The target is the bleomycin resistance protein from Chloroflexota.

Target sequence: MTDTRYLAARPNLPVSDVARSVEFYRRVLGFDVRVDAPEFGLAVVGKEDAEIALLRTDSPPPGGCYLTVEGVDTLHARCVEAGATIAVALQTQPWGMRDFVLEDPDGHRIALGEQVSRAA

Starting nanobody (VHH), with both chains numbered sequentially: EVQLVESGGGLVQPGGSLRLSCAASGVTFSNYLMGWFRQAPGKGREFVATHFTLFGIRRTNYADSVKGRFTISRDNAGNSVYLQMNSLRAEDTAVYYCLFRPLTVGRDPDNYDYWGQGTQVTVSS

Here is the predicted structure of the unmutated complex.
Amino acid sequence: MTDTRYLAARPNLPVSDVARSVEFYRRVLGFDVRVDAPEFGLAVVGKEDAEIALLRTDSPPPGGCYLTVEGVDTLHARCVEAGATIAVALQTQPWGMRDFVLEDPDGHRIALGEQVSRAA
Amino acid sequence: EVQLVESGGGLVQPGGSLRLSCAASGVTFSNYLMGWFRQAPGKGREFVATHFTLFGIRRTNYADSVKGRFTISRDNAGNSVYLQMNSLRAEDTAVYYCLFRPLTVGRDPDNYDYWGQGTQVTVSS
């Protein structure tokens, strides 16, 4: 018998220009394009089990998500090399997560973090 | 197996109306894009109108050339899509194709486009 297990989330991010956002996530985070329909106001980008749906929206409100990764220092270096805006600097938090925050072209805050200590 | 059958094309005078239907069979996808494309003689296939459903989000989109004149809709079961074409013009003359694209996600997405064989719309005086 199987109890309910919550395995993943796939956030929907409203964006003003789907093609521009696809290019950002491809270049900055190395995401693949899984659904390519920007002319119809839709794309899905992702890597491994991480996915983001990009939905064209006029005047999209700011939002974001937290992506848990392994290799956050390498990822941070990639993002800096790609010229991404780092909204919160890479640091190890008192609760054991090492994370930083990007800002995407619509002002969404995308946090990327790795558990590096169980400090407790 | 997805199969699409268009119907409702024909000959109509400028200013007239037609309603196209696209019946899909072999489909139980909850995430999909359906829509209409058209191809005039000697031209590429161009977008007309689409509807998609992705994880409960539903959106419609229209080409600028048809906004206010054409309306895409679907039946409650989602197995058919319709295109109501009003105020038809000579430049709307084309073969109209129905598209169905399942929207699959995850590590191995398969977003294969299924096309109907087309239905001719001719607008002429």

All structures and binding outcomes here are computed predictions, and none has been measured.

The swap R107->I, in the binder's CDR3, is predicted to be severely damaging. R107 lies against a target loop, packing on E48 and forming a salt bridge with D49. With isoleucine there, the complex has no reliable modelled pose. A short hydrocarbon side chain cannot pair with an acid, so the loss of the salt bridge is a likely cause. The starting design remains the baseline.

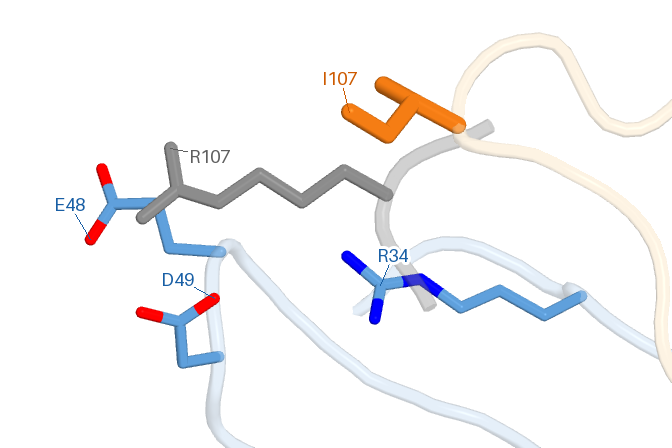
R107->I laid onto the baseline's pose near target R34, E48 and D49, with the old side chain gray, the new one orange and target residues blue. These views use one predicted model apiece and draw its polar contacts as dashes; some don't hold up in repeat predictions, and the text doesn't count them.

With L54->F in CDR2, the variant is predicted to bind much more tightly. The leucine only grazes L42, V44 and A53 on the target's strands, whereas the phenylalanine rests against L42 and V44. The larger ring probably covers a hydrophobic surface that leucine cannot quite reach. Binder V105 loses its packing on target E51, apparently at little cost. This variant becomes the baseline.

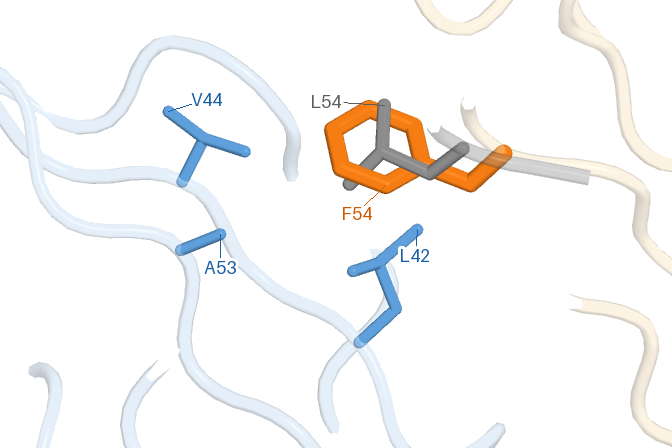
L54->F beside target L42, V44 and A53.

R101->I, in CDR3, is predicted to weaken binding sharply. The arginine donates a hydrogen bond to the backbone of target D36, and the isoleucine variant finds no dependable binding mode. Isoleucine has neither a side-chain donor nor arginine's length, which may be why it cannot stand in. R101 stays.

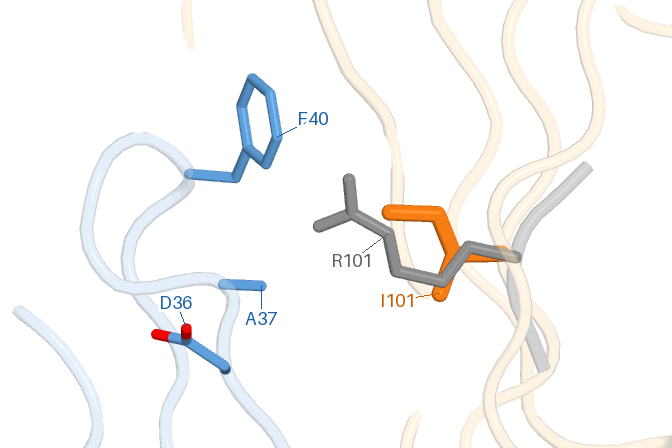
R101->I with target D36, A37 and F40.

The CDR2 swap F54->Y is predicted to bind more weakly than the baseline. Tyrosine keeps the packing on target L42 and V44 and extends it to A53, so the contacts alone do not explain the decline. One possibility is that its hydroxyl gives up water on a nonpolar patch without finding a partner. F54 is retained.

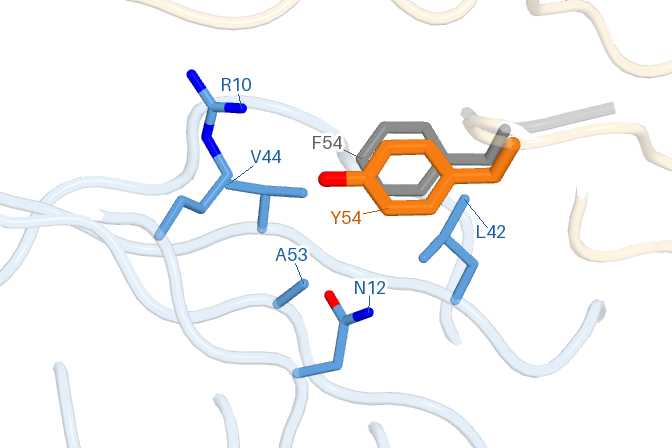
F54->Y among target R10, N12, L42, V44 and A53.

For R101->Y in CDR3, the prediction is a large loss of binding. No trustworthy pose emerges to show what replaces the arginine's hydrogen bond to the target's D36 backbone. Tyrosine can donate a hydrogen bond, but from a rigid, uncharged ring. Together with the isoleucine result, this suggests that the site needs arginine's flexible reach, its charge or both. The swap is dropped.

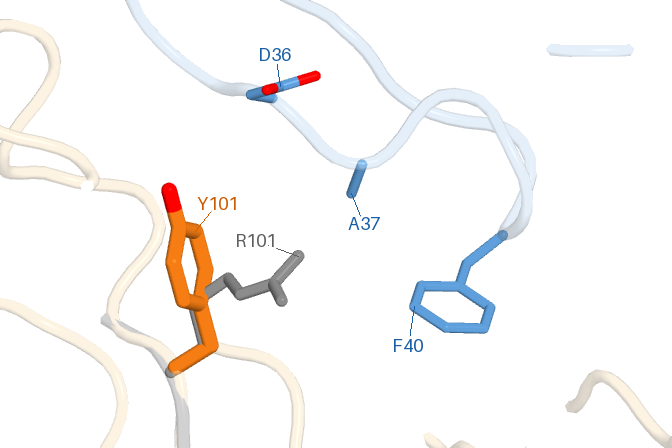
R101->Y laid onto the baseline's pose, with target D36, A37 and F40.

In CDR1, L33->R is predicted to be highly damaging. L33 packs against F40, which sits on a target helix and is also touched by binder F37, F47 and T50. The arginine variant cannot be placed on the target with confidence. Burying a charge in this largely nonpolar cluster is probably costly, and the baseline keeps its leucine.

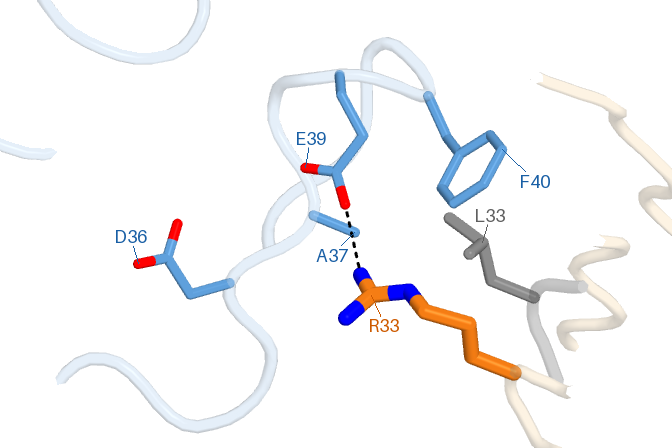
L33->R near target D36, A37, E39 and F40.

F55->P, in CDR2, gives a variant predicted to bind far more weakly. Both side chains only brush target R10, and the differences appear elsewhere. Binder F54 gains packing on target R10 and V35, and binder I57 on N12. However, binder R101 loses its hydrogen bond to the D36 backbone, N61 its packing on F40, and V105 its packing on R10. Proline restricts the backbone and may reshape the loop enough to shift the whole interface. F55 stays.

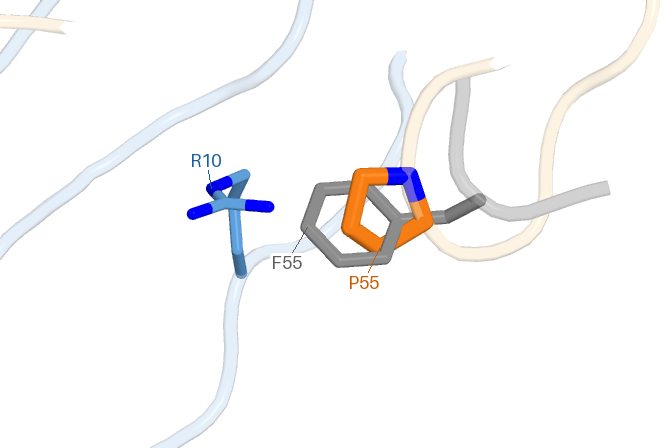
F55->P next to target R10.

The CDR1 swap L33->I is predicted to be tolerated, with binding about unchanged. Isoleucine packs on target F40 as leucine does, although binder L103 loses its contact with target V35. The two side chains match in size and hydrophobicity, which seems to matter more here than where they branch. With nothing gained, the baseline keeps L33.

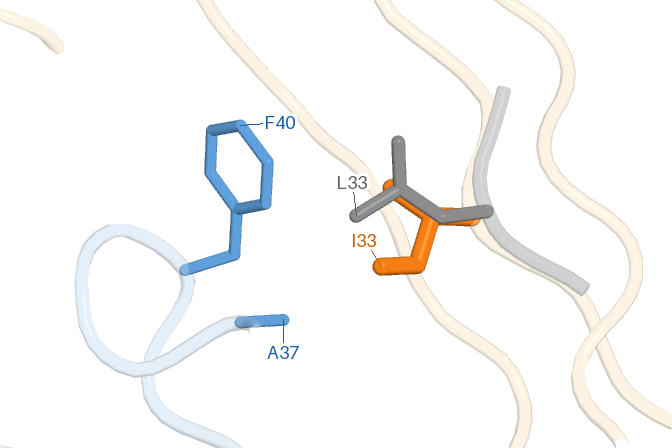
L33->I with target A37 and F40.

With F52->T in CDR2, predicted binding falls steeply. F52 spans L42 and L55 on the target's strands, and the threonine variant has no well-defined pose. A small polar side chain probably leaves both leucines uncovered, giving up part of the same hydrophobic surface that binder F54 uses. The swap is not carried forward.

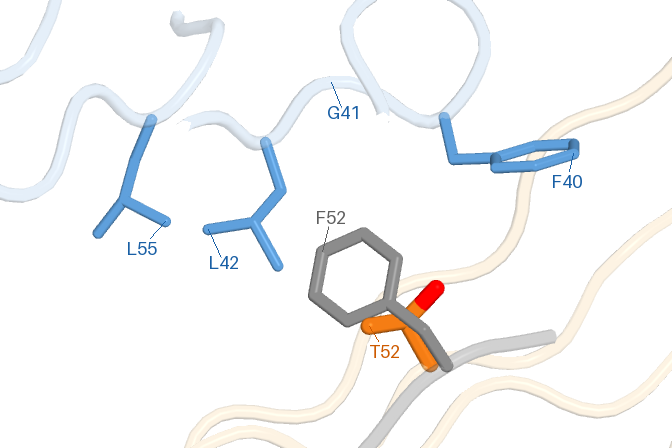
F52->T with target F40, G41, L42 and L55.

R107->K, in CDR3, is predicted to bind more weakly. Lysine still packs on target E48, but it misses the salt bridge with D49 and lies against target R34, bringing like charges together. Binder K67 also comes near the positive target R56. Binder V105 trades target V44 for V35, and the hydrogen bonds from binder N61 to R56 and binder G106 to E51 disappear. Positive charge alone seems insufficient: neither lysine nor isoleucine has the long, forked tip with which arginine engages D49. R107 stays.

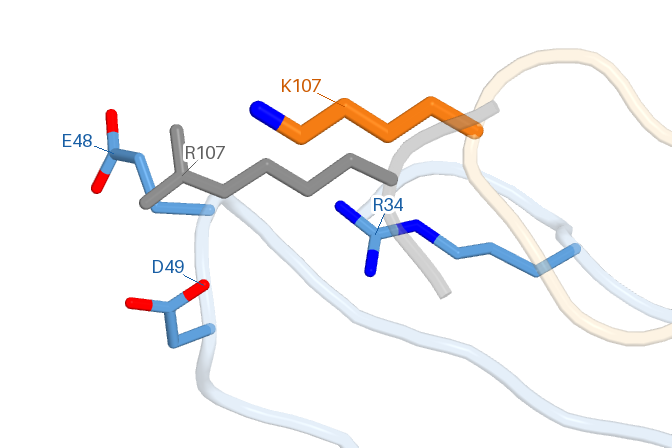
R107->K among target R34, E48 and D49.

L33->E in CDR1 is predicted to be strongly damaging. The leucine's packing on target F40 gives way to a complex with no credible pose. Since both charges fare badly here and isoleucine is tolerated, the position appears to need a nonpolar side chain against the ring. The baseline is unchanged.

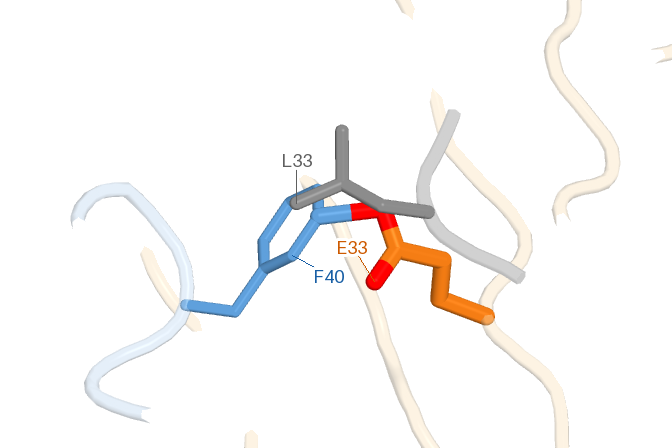
L33->E beside target F40.

The variant carrying N111->W in CDR3 is predicted to bind much more weakly. N111 hydrogen-bonds to the backbone of target R34, while tryptophan makes only glancing contact with that residue. A small amide suits an exposed strand backbone, and the bulky ring probably cannot bring its own donor into the same place. N111 is kept.

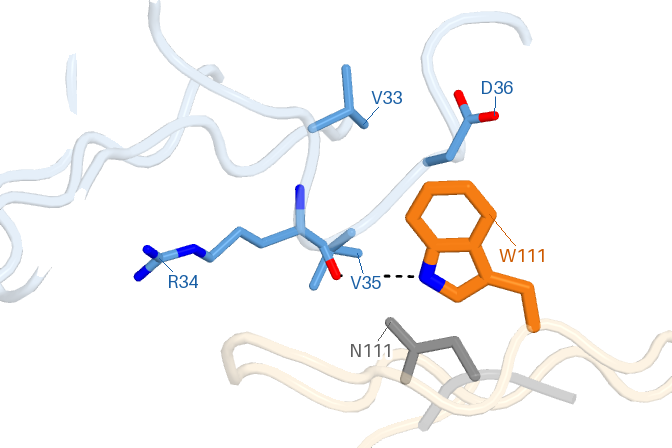
N111->W along target V33, R34, V35 and D36.

V105->T, in CDR3, is predicted to be advantageous. The valine packs on target R10 and V44. Threonine has almost the same shape and keeps the V44 contact, while its hydroxyl forms a hydrogen bond with R10. The gain plausibly comes from matching a mixed site, with a methyl group for the valine and an oxygen for the arginine. This variant, carrying F54 and T105, becomes the baseline.

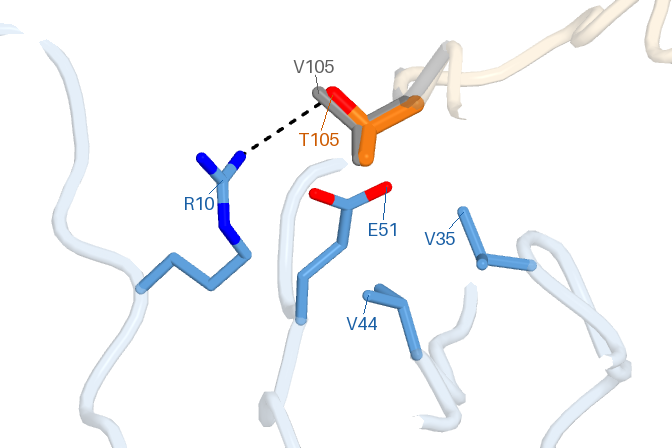
V105->T with target R10, V35, V44 and E51.

The CDR3 swap G106->D is predicted to cause a large drop in binding. The glycine's backbone hydrogen-bonds to target R34 and E51, whereas the aspartate hardly reaches R34, despite their opposite charges. Binder T105 loses its hydrogen bond to R10, P109 its packing on R34, and N111 its bond to the R34 backbone, while binder R107 moves near the like charge of R34. New packing by binder F54 and T105 on target V35 does not compensate. The loop probably needs glycine's small size or backbone freedom to sit this close, so G106 stays.

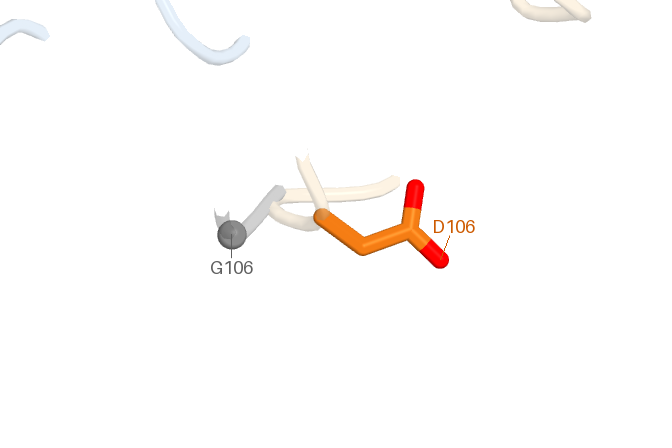
G106->D with the baseline binder laid onto the new pose, where no target residue is near enough to be drawn.

R59->L in CDR2 is predicted to bind far more weakly. In the baseline, R59 is only in marginal contact with target R56, yet the leucine variant yields no convincing pose. So light a contact does not account for the size of the loss. The arginine may support the loop or make a polar interaction that this model captures poorly, and it is retained.

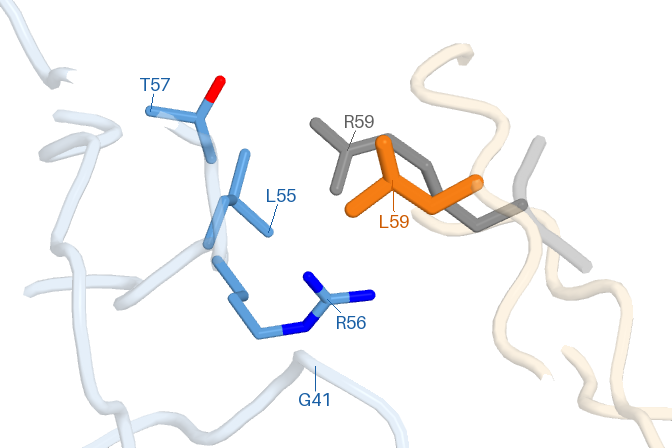
R59->L near target G41, L55, R56 and T57.

With T50->G in CDR2, the variant is predicted to bind more tightly. The threonine packs on target F40, which glycine scarcely touches, but the neighbours adjust. Binder F52 now packs on F40, binder F47 gains target E39, and binder N61 moves its hydrogen bond from the backbone of F40 to that of E39. Binder L103 loses its packing on target V35 and L42. Removing the side chain may let the target's helix settle more snugly among the binder's aromatic rings. G50 joins F54 and T105 in the baseline.

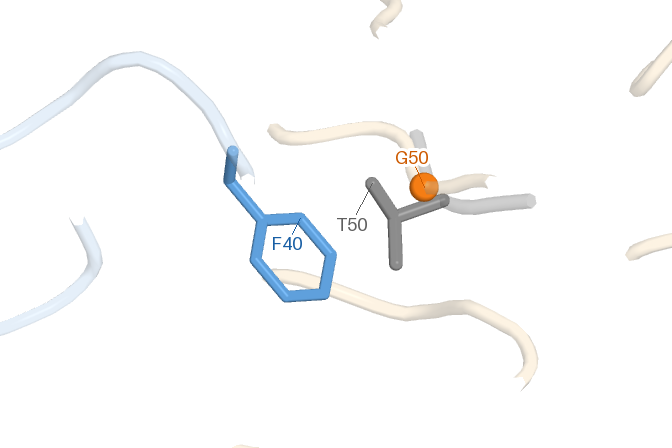
T50->G beside target F40.

T105->W, in CDR3, is predicted to be damaging. Tryptophan packs on target R10 but gives up threonine's hydrogen bond to it and the contact with V44. Binder G106 loses its backbone bonds to R34 and E51, and binder F55 its packing on R10. Binder L33, F54 and L103 gain contacts with target A37, A53 and V35 respectively, without making up the difference. The ring is probably too large for a site that accommodates valine and prefers threonine, so T105 stays.

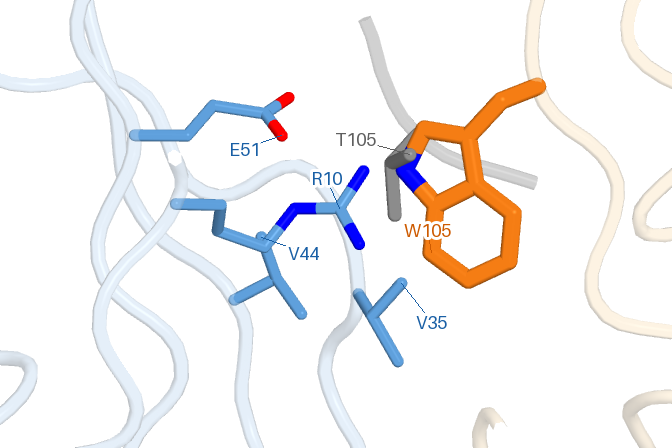
T105->W with target R10, V35, V44 and E51.

The best design carries T50->G, L54->F and V105->T. It has a confidently modelled interface and is predicted to bind much more tightly than the starting nanobody.

Final sequence: EVQLVESGGGLVQPGGSLRLSCAASGVTFSNYLMGWFRQAPGKGREFVAGHFTFFGIRRTNYADSVKGRFTISRDNAGNSVYLQMNSLRAEDTAVYYCLFRPLTTGRDPDNYDYWGQGTQVTVSS

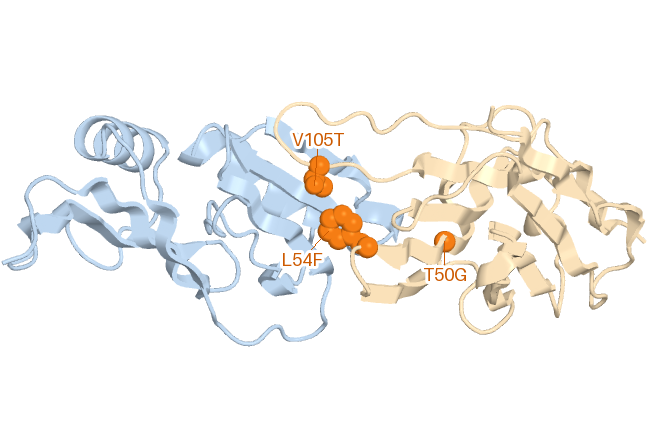
The whole final complex, with the target pale blue, the binder pale orange and the side chains that differ from the start as orange spheres.

For this target, the predictions favor a binder that covers two hydrophobic features. Target F40 is enclosed by binder L33, F37, F47, F52, N61 and L99. Position 33 needs a nonpolar side chain, either leucine or isoleucine, and glycine at 50 appears to leave useful room. The strand surface of target L42, V44 and L55 calls for aromatic rings at binder 52 and 54, with phenylalanine preferred over both leucine and tyrosine at 54.

Around these features, the predictions favor precisely placed polar groups. Binder R101 and N111 bond to the target's backbone at D36 and R34, the backbone of binder G106 engages R34 and E51, and binder R107 pairs with D49. A small hydroxyl-bearing side chain at 105 serves both target R10 and V44. In the final model, binder R59 bonds to the backbone of target R56, and binder N61 to R56 and the backbone of E39.

The changes to avoid, by these predictions, are a charge at 33, a small polar residue at 52, proline at 55, aspartate at 106, tryptophan at 105 or 111, and replacement of the arginines at 59, 101 and 107, even by lysine at 107. New packing contacts are generally a poor trade when they displace the hydrogen bonds that hold CDR3 against the target.